# Minibinder mutations against a Motilimonas MarR family regulator

The target is a MarR family winged helix-turn-helix transcriptional regulator from Motilimonas.

Target sequence: MAQRMLSHLIQRQHQLIDEKMSQLARARGCDMTLAQRTVFNLASQQIITLSELAQYLTISRQAVQKTVAVLVEKKWVKLVPHPDNRAAKVVIITEQGQMVRQQQQQVVREVELNLYQQLGEDKAKLLQQLLNEEWQIDNIG

Starting binder: MSDEERAIERLFERFEELFERYDLGDPDGAEEAERAGFQIFLDYAGASDDEAAFRIASRAYRRFRRLFRALQ

Predicted structure:
Amino acid sequence: MAQRMLSHLIQRQHQLIDEKMSQLARARGCDMTLAQRTVFNLASQQIITLSELAQYLTISRQAVQKTVAVLVEKKWVKLVPHPDNRAAKVVIITEQGQMVRQQQQQVVREVELNLYQQLGEDKAKLLQQLLNEEWQIDNIG
Amino acid sequence: MSDEERAIERLFERFEELFERYDLGDPDGAEEAERAGFQIFLDYAGASDDEAAFRIASRAYRRFRRLFRALQ
Repeated sequence: MAQRMLSHLIQRQHQLIDEKMSQLARARGCDMTLAQRTVFNLASQQIITLSELAQYLTISRQAVQKTVAVLVEKKWVKLVPHPDNRAAKVVIITEQGQMVRQQQQQVVREVELNLYQQLGEDKAKLLQQLLNEEWQIDNIG
Repeated sequence: MSDEERAIERLFERFEELFERYDLGDPDGAEEAERAGFQIFLDYAGASDDEAAFRIASRAYRRFRRLFRALQ
């Protein structure tokens, strides 16, 4: 009976998927806190400094430095000074961090393949297409 | 020529390849070349904690950037 609303169904499935991905990542020793994962993923997707991370996440530079310091201690990221301004530190993913990224990607692929198996390829692809559309939510009300 | 100067010349060759790979007359190609150039710097400087590596990467990158701007 519960959760017939489209918005609730999406929220429920997202939560369950997140919990499973965290469980699998923990089992592989590549778990991160939400803050660590957010910083790590941003640094893996783009060239980004500590100041830019703070702006993007709307938190203090000090909070970013604390999170990054843990990732540096794990040897998953490294700070490289900008050649024109040594105070500007770029966060880069190390070789060991790339292995962790690959392990995280394996977790995502494992969950993805299971969902495709449960739904069947046609339904999974249709759901993917529908979720990938630009919904005009801003037009409501 | 010092060992550091030889390293700078070898690294700079990687930057020069970007001028052949990307169409610098196209704004998107120029943006991609600039991003790729900075990535070359990051990869080299990030490979070690050695200050010499940072100097080598910085000097090669600055030479690339001077040429890149001249071609704009």

All structures and effects on binding described here are computed predictions, not measurements.

## The target's strands and H82–R86 loop

Step 1 applies F38L/L42K/A45S/R62L to the starting binder, and the variant ranks far lower. It has no reliable placement on the target, so only the old contacts offer clues. On binder helix 2, F38 lies against the target's I47, H82, P83 and V90, L42 covers I47, V80, V90 and I92, and A45 only grazes V80. On helix 3, R62 hydrogen-bonds to the backbone of target P83 and pairs with D84. Putting a charge on a hydrophobic patch while removing a salt bridge is plausibly costly. The starting design stays.

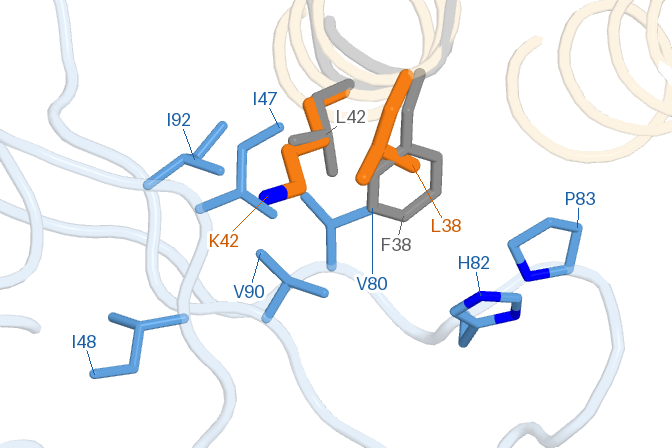
F38L and L42K, laid onto the earlier pose near target I47, V80, P83, V90 and I92, with old side chains gray, new ones orange and target residues blue. These views use one predicted model apiece and draw its polar contacts as dashes; the text follows the consensus of the predictions, so the two can differ.

Step 2, F41Y/F54Y, ranks higher and becomes the best design so far. On helix 2, F41 touched the target's V80 and P83; Y41 keeps P83 and hydrogen-bonds to the backbone of P81. On helix 3, Y54 retains the ring contacts with target P81, P83 and R86 and adds hydrogen bonds to the backbone of H82, P83, N85 and R86. Binder F38 and L42 lose some packing. Tyrosine probably suits this loop because its ring covers the prolines while its hydroxyl reaches exposed backbone, though the two mutations cannot be credited separately.

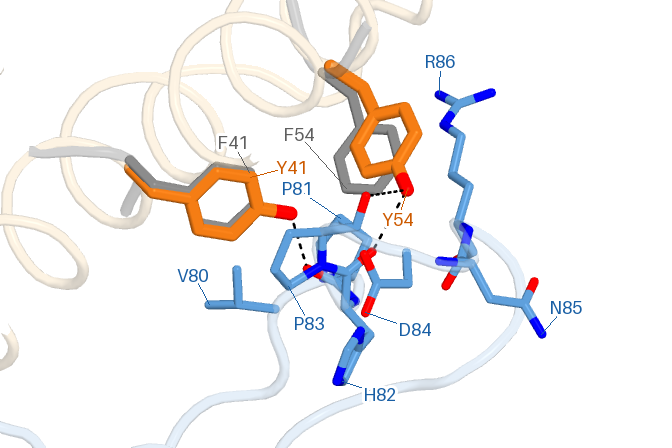
F41Y and F54Y beside target P81, H82, P83, N85 and R86, with the old binder laid onto the new pose.

With F38M/L67E in step 3, the design again ranks higher, and both mutations are kept. Like F38, binder M38 contacts the target's I47 and P83, but it trades I92 for H82. Binder L42 regains target I47 and V90, while Y54 loses some of its hydrogen bonds. A flexible methionine may let its neighbors settle more closely. Position 67 on helix 3 has no lasting target contact as either residue, so any contribution from it would be indirect.

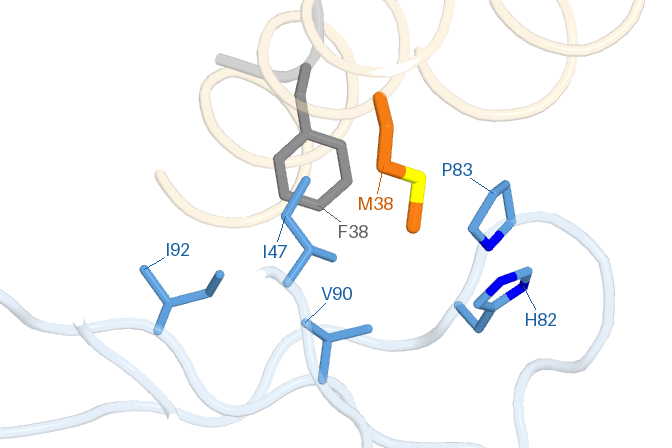
F38M among target I47, H82, P83, V90 and I92.

Step 4 tests Y41R/Y61M/R65D, which ranks much lower, yields no dependable complex and is dropped. Binder Y41 had hydrogen-bonded to target P81 and rested on P81, H82 and P83. On helix 3, Y61 had covered P83 and R65 had formed a salt bridge with target D84. The likely trouble is that aromatic rings leave the prolines just as a negative charge arrives near D84.

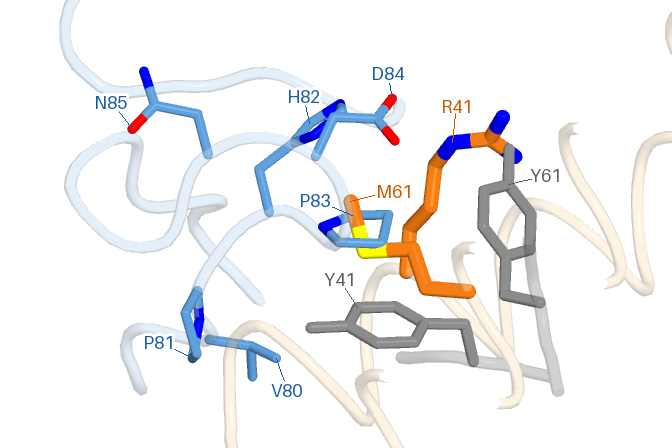
Y41R and Y61M, laid onto the earlier pose near target P81, H82, P83 and D84.

## The target's S44–I47 patch and the neighboring loop

In step 5, E31R/R35F/L42A/E51D ranks higher and is carried forward. On helix 2, R35 only brushed target I47, whereas F35 lies along S44, Q45 and Q46, extending the interface. A42 keeps the target's V80 and I92 but gives up I47 and V90. On helix 3, D51 preserves the salt bridge to target R86, and position 31 stays clear of the target. Binder D43 also gains a salt bridge with target K78, whose hydrogen bond to the backbone of binder G46 disappears. The new aromatic surface and a closer fit over the small alanine are both plausible causes, but neither is isolated.

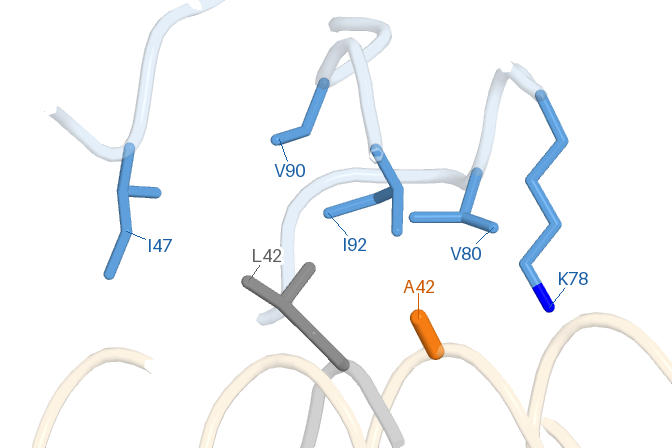
L42A facing target I47, K78, V80, V90 and I92.

Step 6 brings F35L/Y54L/S58W/Y61L, and the result ranks far lower, without a trustworthy binding mode. Binder F35 had covered target S44–Q46. On helix 3, Y54, S58 and Y61 had all met target P83, with Y54 also bonding to the loop backbone. Leucine cannot supply those bonds, and tryptophan may be too large for the space serine occupied. The step 5 design stands.

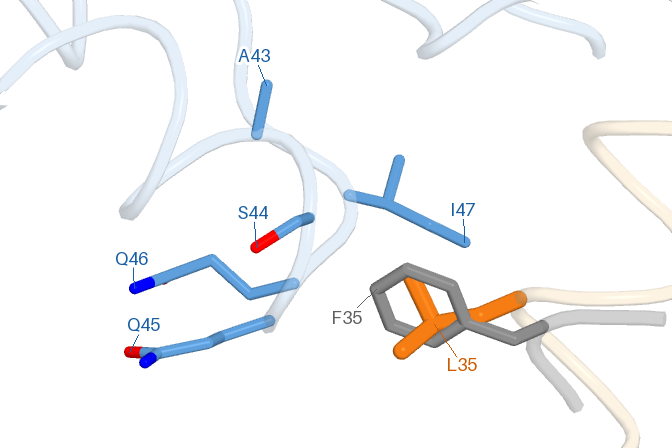
F35L beside target S44, Q45, Q46 and I47.

E17P/E32R/S58A, in step 7, ranks higher and becomes the best design so far. Binder A58 touches target P83 just as S58 did, and a small nonpolar side chain that favors helices is a reasonable match for a proline ring. Position 17 on helix 1 and position 32 on helix 2 make no stable target contact before or after. The contacts alone do not explain the gain.

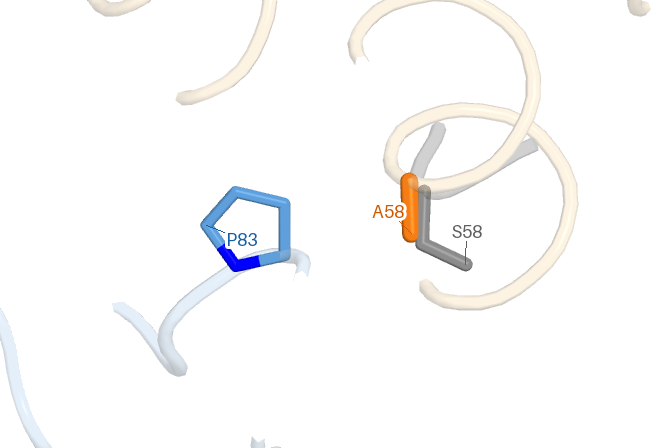
S58A next to target P83.

Step 8, F35L/D43P, ranks about level and is not adopted. Binder L35 holds the target's Q45, Q46 and I47 but no longer reaches S44. P43 gives up the salt bridge and only skims target K78. Elsewhere, binder Q39 gains a hydrogen bond to the backbone of target I93, and Y41 loses its packing against P81. The K78 bridge therefore looks dispensable, and since leucine is tolerated at 35 here, the drop in step 6 more likely arose on helix 3.

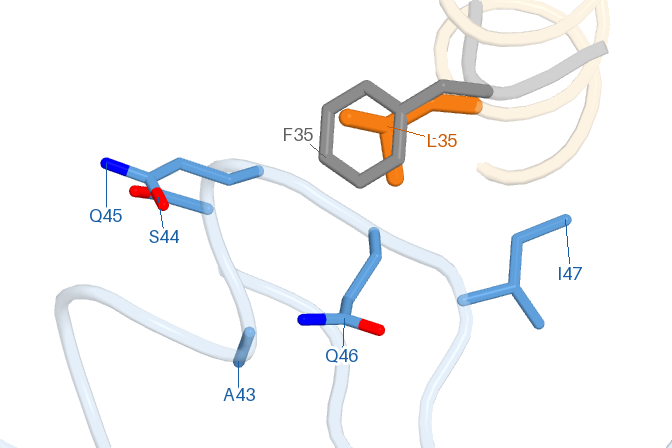
F35L alongside target S44, Q45, Q46 and I47.

Step 9 combines F35Y/A42M/Y54F/R65A; it ranks lower and is set aside. Binder Y35 shifts toward the target's I92 and hydrogen-bonds to the backbone of A43 and I93, while M42 adds target K78 and T94 to the contacts of A42. On helix 3, however, F54 retains only target P81, losing R86 and the backbone hydrogen bonds, and A65 cannot pair with D84. The D43 bridge to target K78 also goes. Extra contact along helix 2 apparently does not make up for the lost polar interactions.

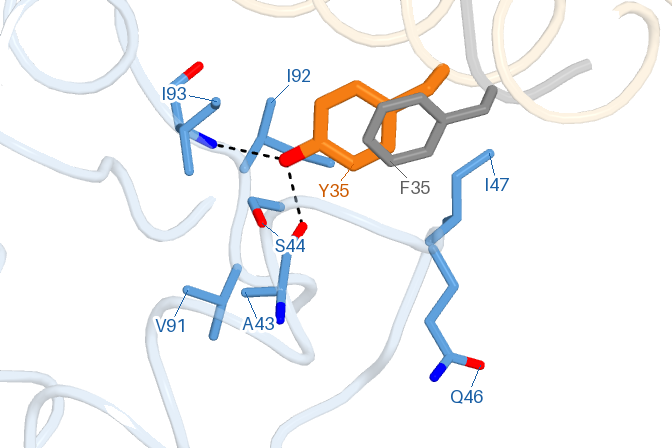
F35Y near target A43, S44, Q46, I92 and I93.

## The interface rim around target V80, P81 and I47

Y44G/A45L leaves the ranking essentially unchanged in step 10 and is not kept. Position 44 on binder helix 2 makes no lasting target contact either way. L45 reaches the target's V80 and P81, which A45 did not, but binder A42 loses V80 and D43 loses K78. The leucine seems to redistribute contact more than add to it.

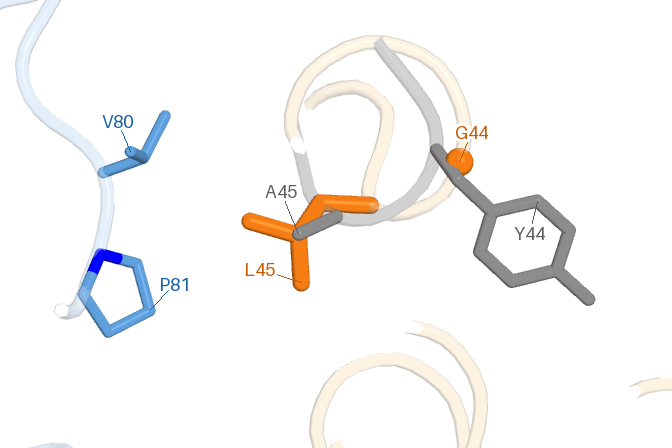
Y44G and A45L near target V80 and P81.

Step 11 makes M38S/Y41L/D43I, which ranks far lower and cannot be placed on the target with confidence. Binder M38 had spanned the target's I47, P83, V90 and I92, a patch that serine is probably too short and polar to cover. L41 lacks the hydroxyl with which Y41 bonded to target P81, and I43 cannot pair with K78. Because that bridge was lost harmlessly in steps 8 and 10, positions 38 and 41 are the stronger suspects. The step 7 design is retained.

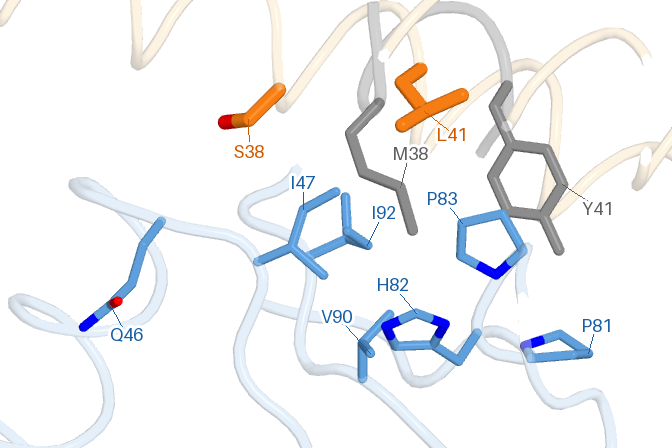
M38S and Y41L near target I47, P81, P83, V90 and I92.

In step 12, S2T/A45L ranks about the same, so nothing is carried forward. Position 2, at the binder's N terminus, stays away from the target. L45 again picks up target P81, this time without V80. Together with step 10, this suggests that position 45 has room for leucine but gains little from it.

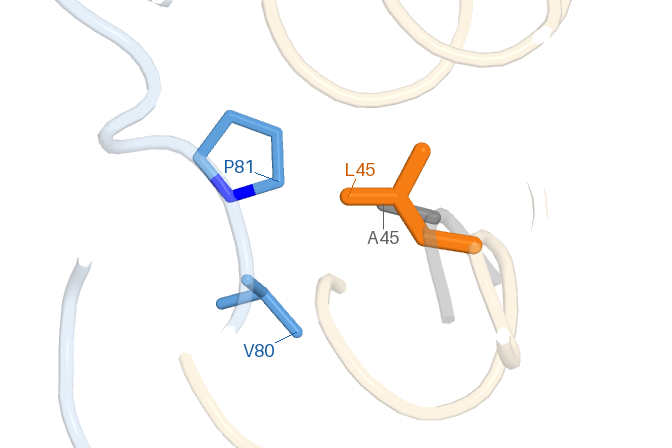
A45L beside target V80 and P81.

Step 13 pairs E34R/Y44G, which ranks lower and is discarded. On helix 2, E34 had made only glancing contact with target I47, and neither R34 nor G44 holds a contact. Binder M38 loses target P83 and Y41 loses its packing against P81, although Q39, S48 and Y54 gain contacts. The effect may be indirect, through altered charge or a helix loosened by glycine. Y44G was tolerated alongside A45L, so it cannot simply take the blame.

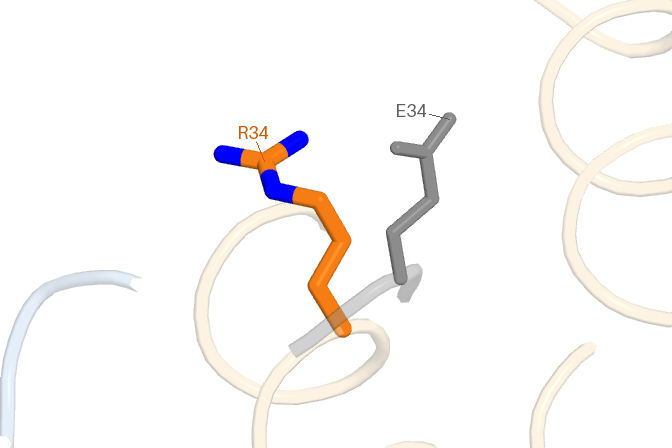
E34R, with no target residue close enough to be drawn.

## The hydrophobic patch and loop contacts

For step 14, F35H/M38L/Y61V, the design ranks far lower, and the best design so far is unchanged. Binder H35 leaves the target's S44–I47 stretch and only brushes A43, I93 and Q98. L38 keeps target I47 and I92 but misses P83 and V90, while V61 still touches P83 as Y61 did. A more polar ring at 35 and a shorter, branched chain at 38 probably leave much of this surface uncovered.

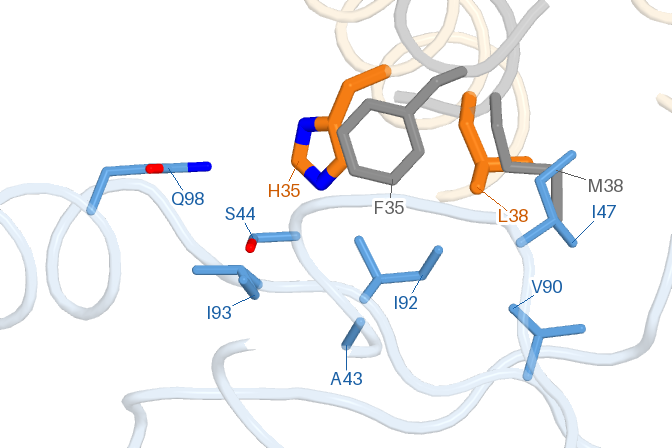
F35H and M38L near target A43, S44, I47, V90, I92, I93 and Q98.

Step 15, D51A/Y54K, ranks much lower and is not kept. Binder A51 loses the salt bridge to target R86. K54 still touches target P81, but the contact with R86 and the hydrogen bonds to the H82, P83 and R86 backbone are gone, and binder Y41 no longer rests on P81. Both mutations strip interactions from the same arginine, and the lysine may also repel it. As in step 9, the loop appears to depend on tyrosine at 54, though it is never changed alone.

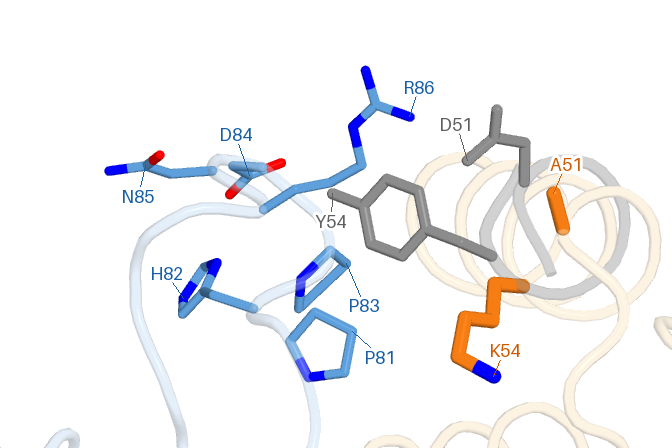
D51A and Y54K beside target P81, H82, P83 and R86.

Y41I/G46V/R65Y ranks far lower in step 16, with no credible complex, and is dropped. Isoleucine cannot reproduce the hydrogen bond from binder Y41 to target P81, nor tyrosine the salt bridge from R65 to target D84. Binder G46, which only grazed target V80, lies in the loop after helix 2, where a branched valine may strain the turn. Any of these could contribute.

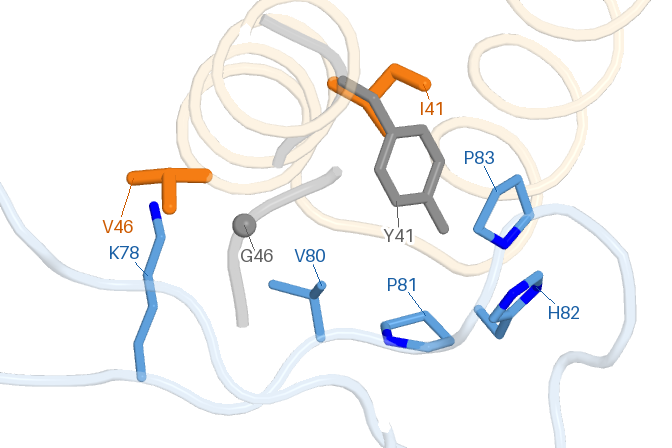
Y41I and G46V, laid onto the earlier pose near target K78, V80, P81 and P83.

Step 17 introduces A42R/G46F, and this variant also ranks far lower and is not adopted. Binder R42 keeps the target's V80 and I92 and adds a hydrogen bond to the backbone of I93, while F46 settles against V80 and P81. Yet binder F35 loses target Q45, D43 loses K78, and Y54 loses its hydrogen bond to P83. The added bulk may disturb the fit, with a charge beside hydrophobic strand residues and the loss of the loop glycine as further possible costs.

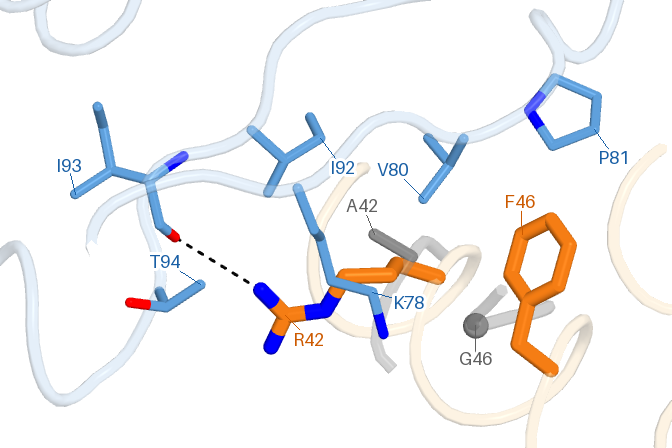
A42R and G46F near target K78, V80, P81, I92 and I93.

## What the target wants from a binder

The best design overall comes from step 7 and ranks far higher than the start, with a confidently predicted interface. It carries E17P/E31R/E32R/R35F/F38M/F41Y/L42A/E51D/F54Y/S58A/L67E.

Final binder: MSDEERAIERLFERFEPLFERYDLGDPDGARRAEFAGMQIYADYAGASDDDAAYRIAARAYRRFRREFRALQ

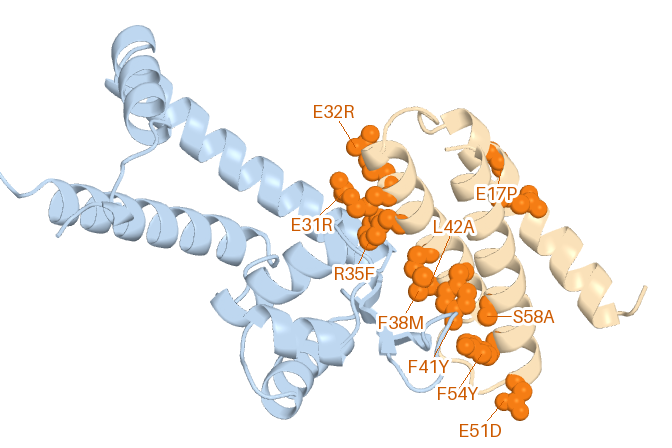
The final complex, with the target pale blue, the binder pale orange and side chains that differ from the start as orange spheres.

The predictions favor a binder that surrounds the target's P81–R86 stretch with aromatic rings and polar partners. Tyrosines at binder positions 41 and 54 combine proline packing with backbone hydrogen bonds, while a small A58 and Y61 cover target P83. Binder D51 pairs with target R86 and R65 with D84, and R62 bonds to the P83 backbone.

Along helix 2, they favor nonpolar side chains of fitting size: phenylalanine or leucine at 35 against target Q45–I47, methionine at 38 across I47, P83, V90 and I92, and alanine at 42 over V80 and I92. The bridge from binder D43 to target K78 appears optional, and leucine at 45 brings no clear predicted benefit.

Most of these preferences are inferred from combined mutations. With that caution, the predictions argue against replacing either Y41 or Y54, removing the charged partners of target D84 and R86, shortening binder residue 38, placing a positive charge at 42, or adding bulk at 46 or 58. New contacts elsewhere do not rescue variants that give up their hold on the target's loop.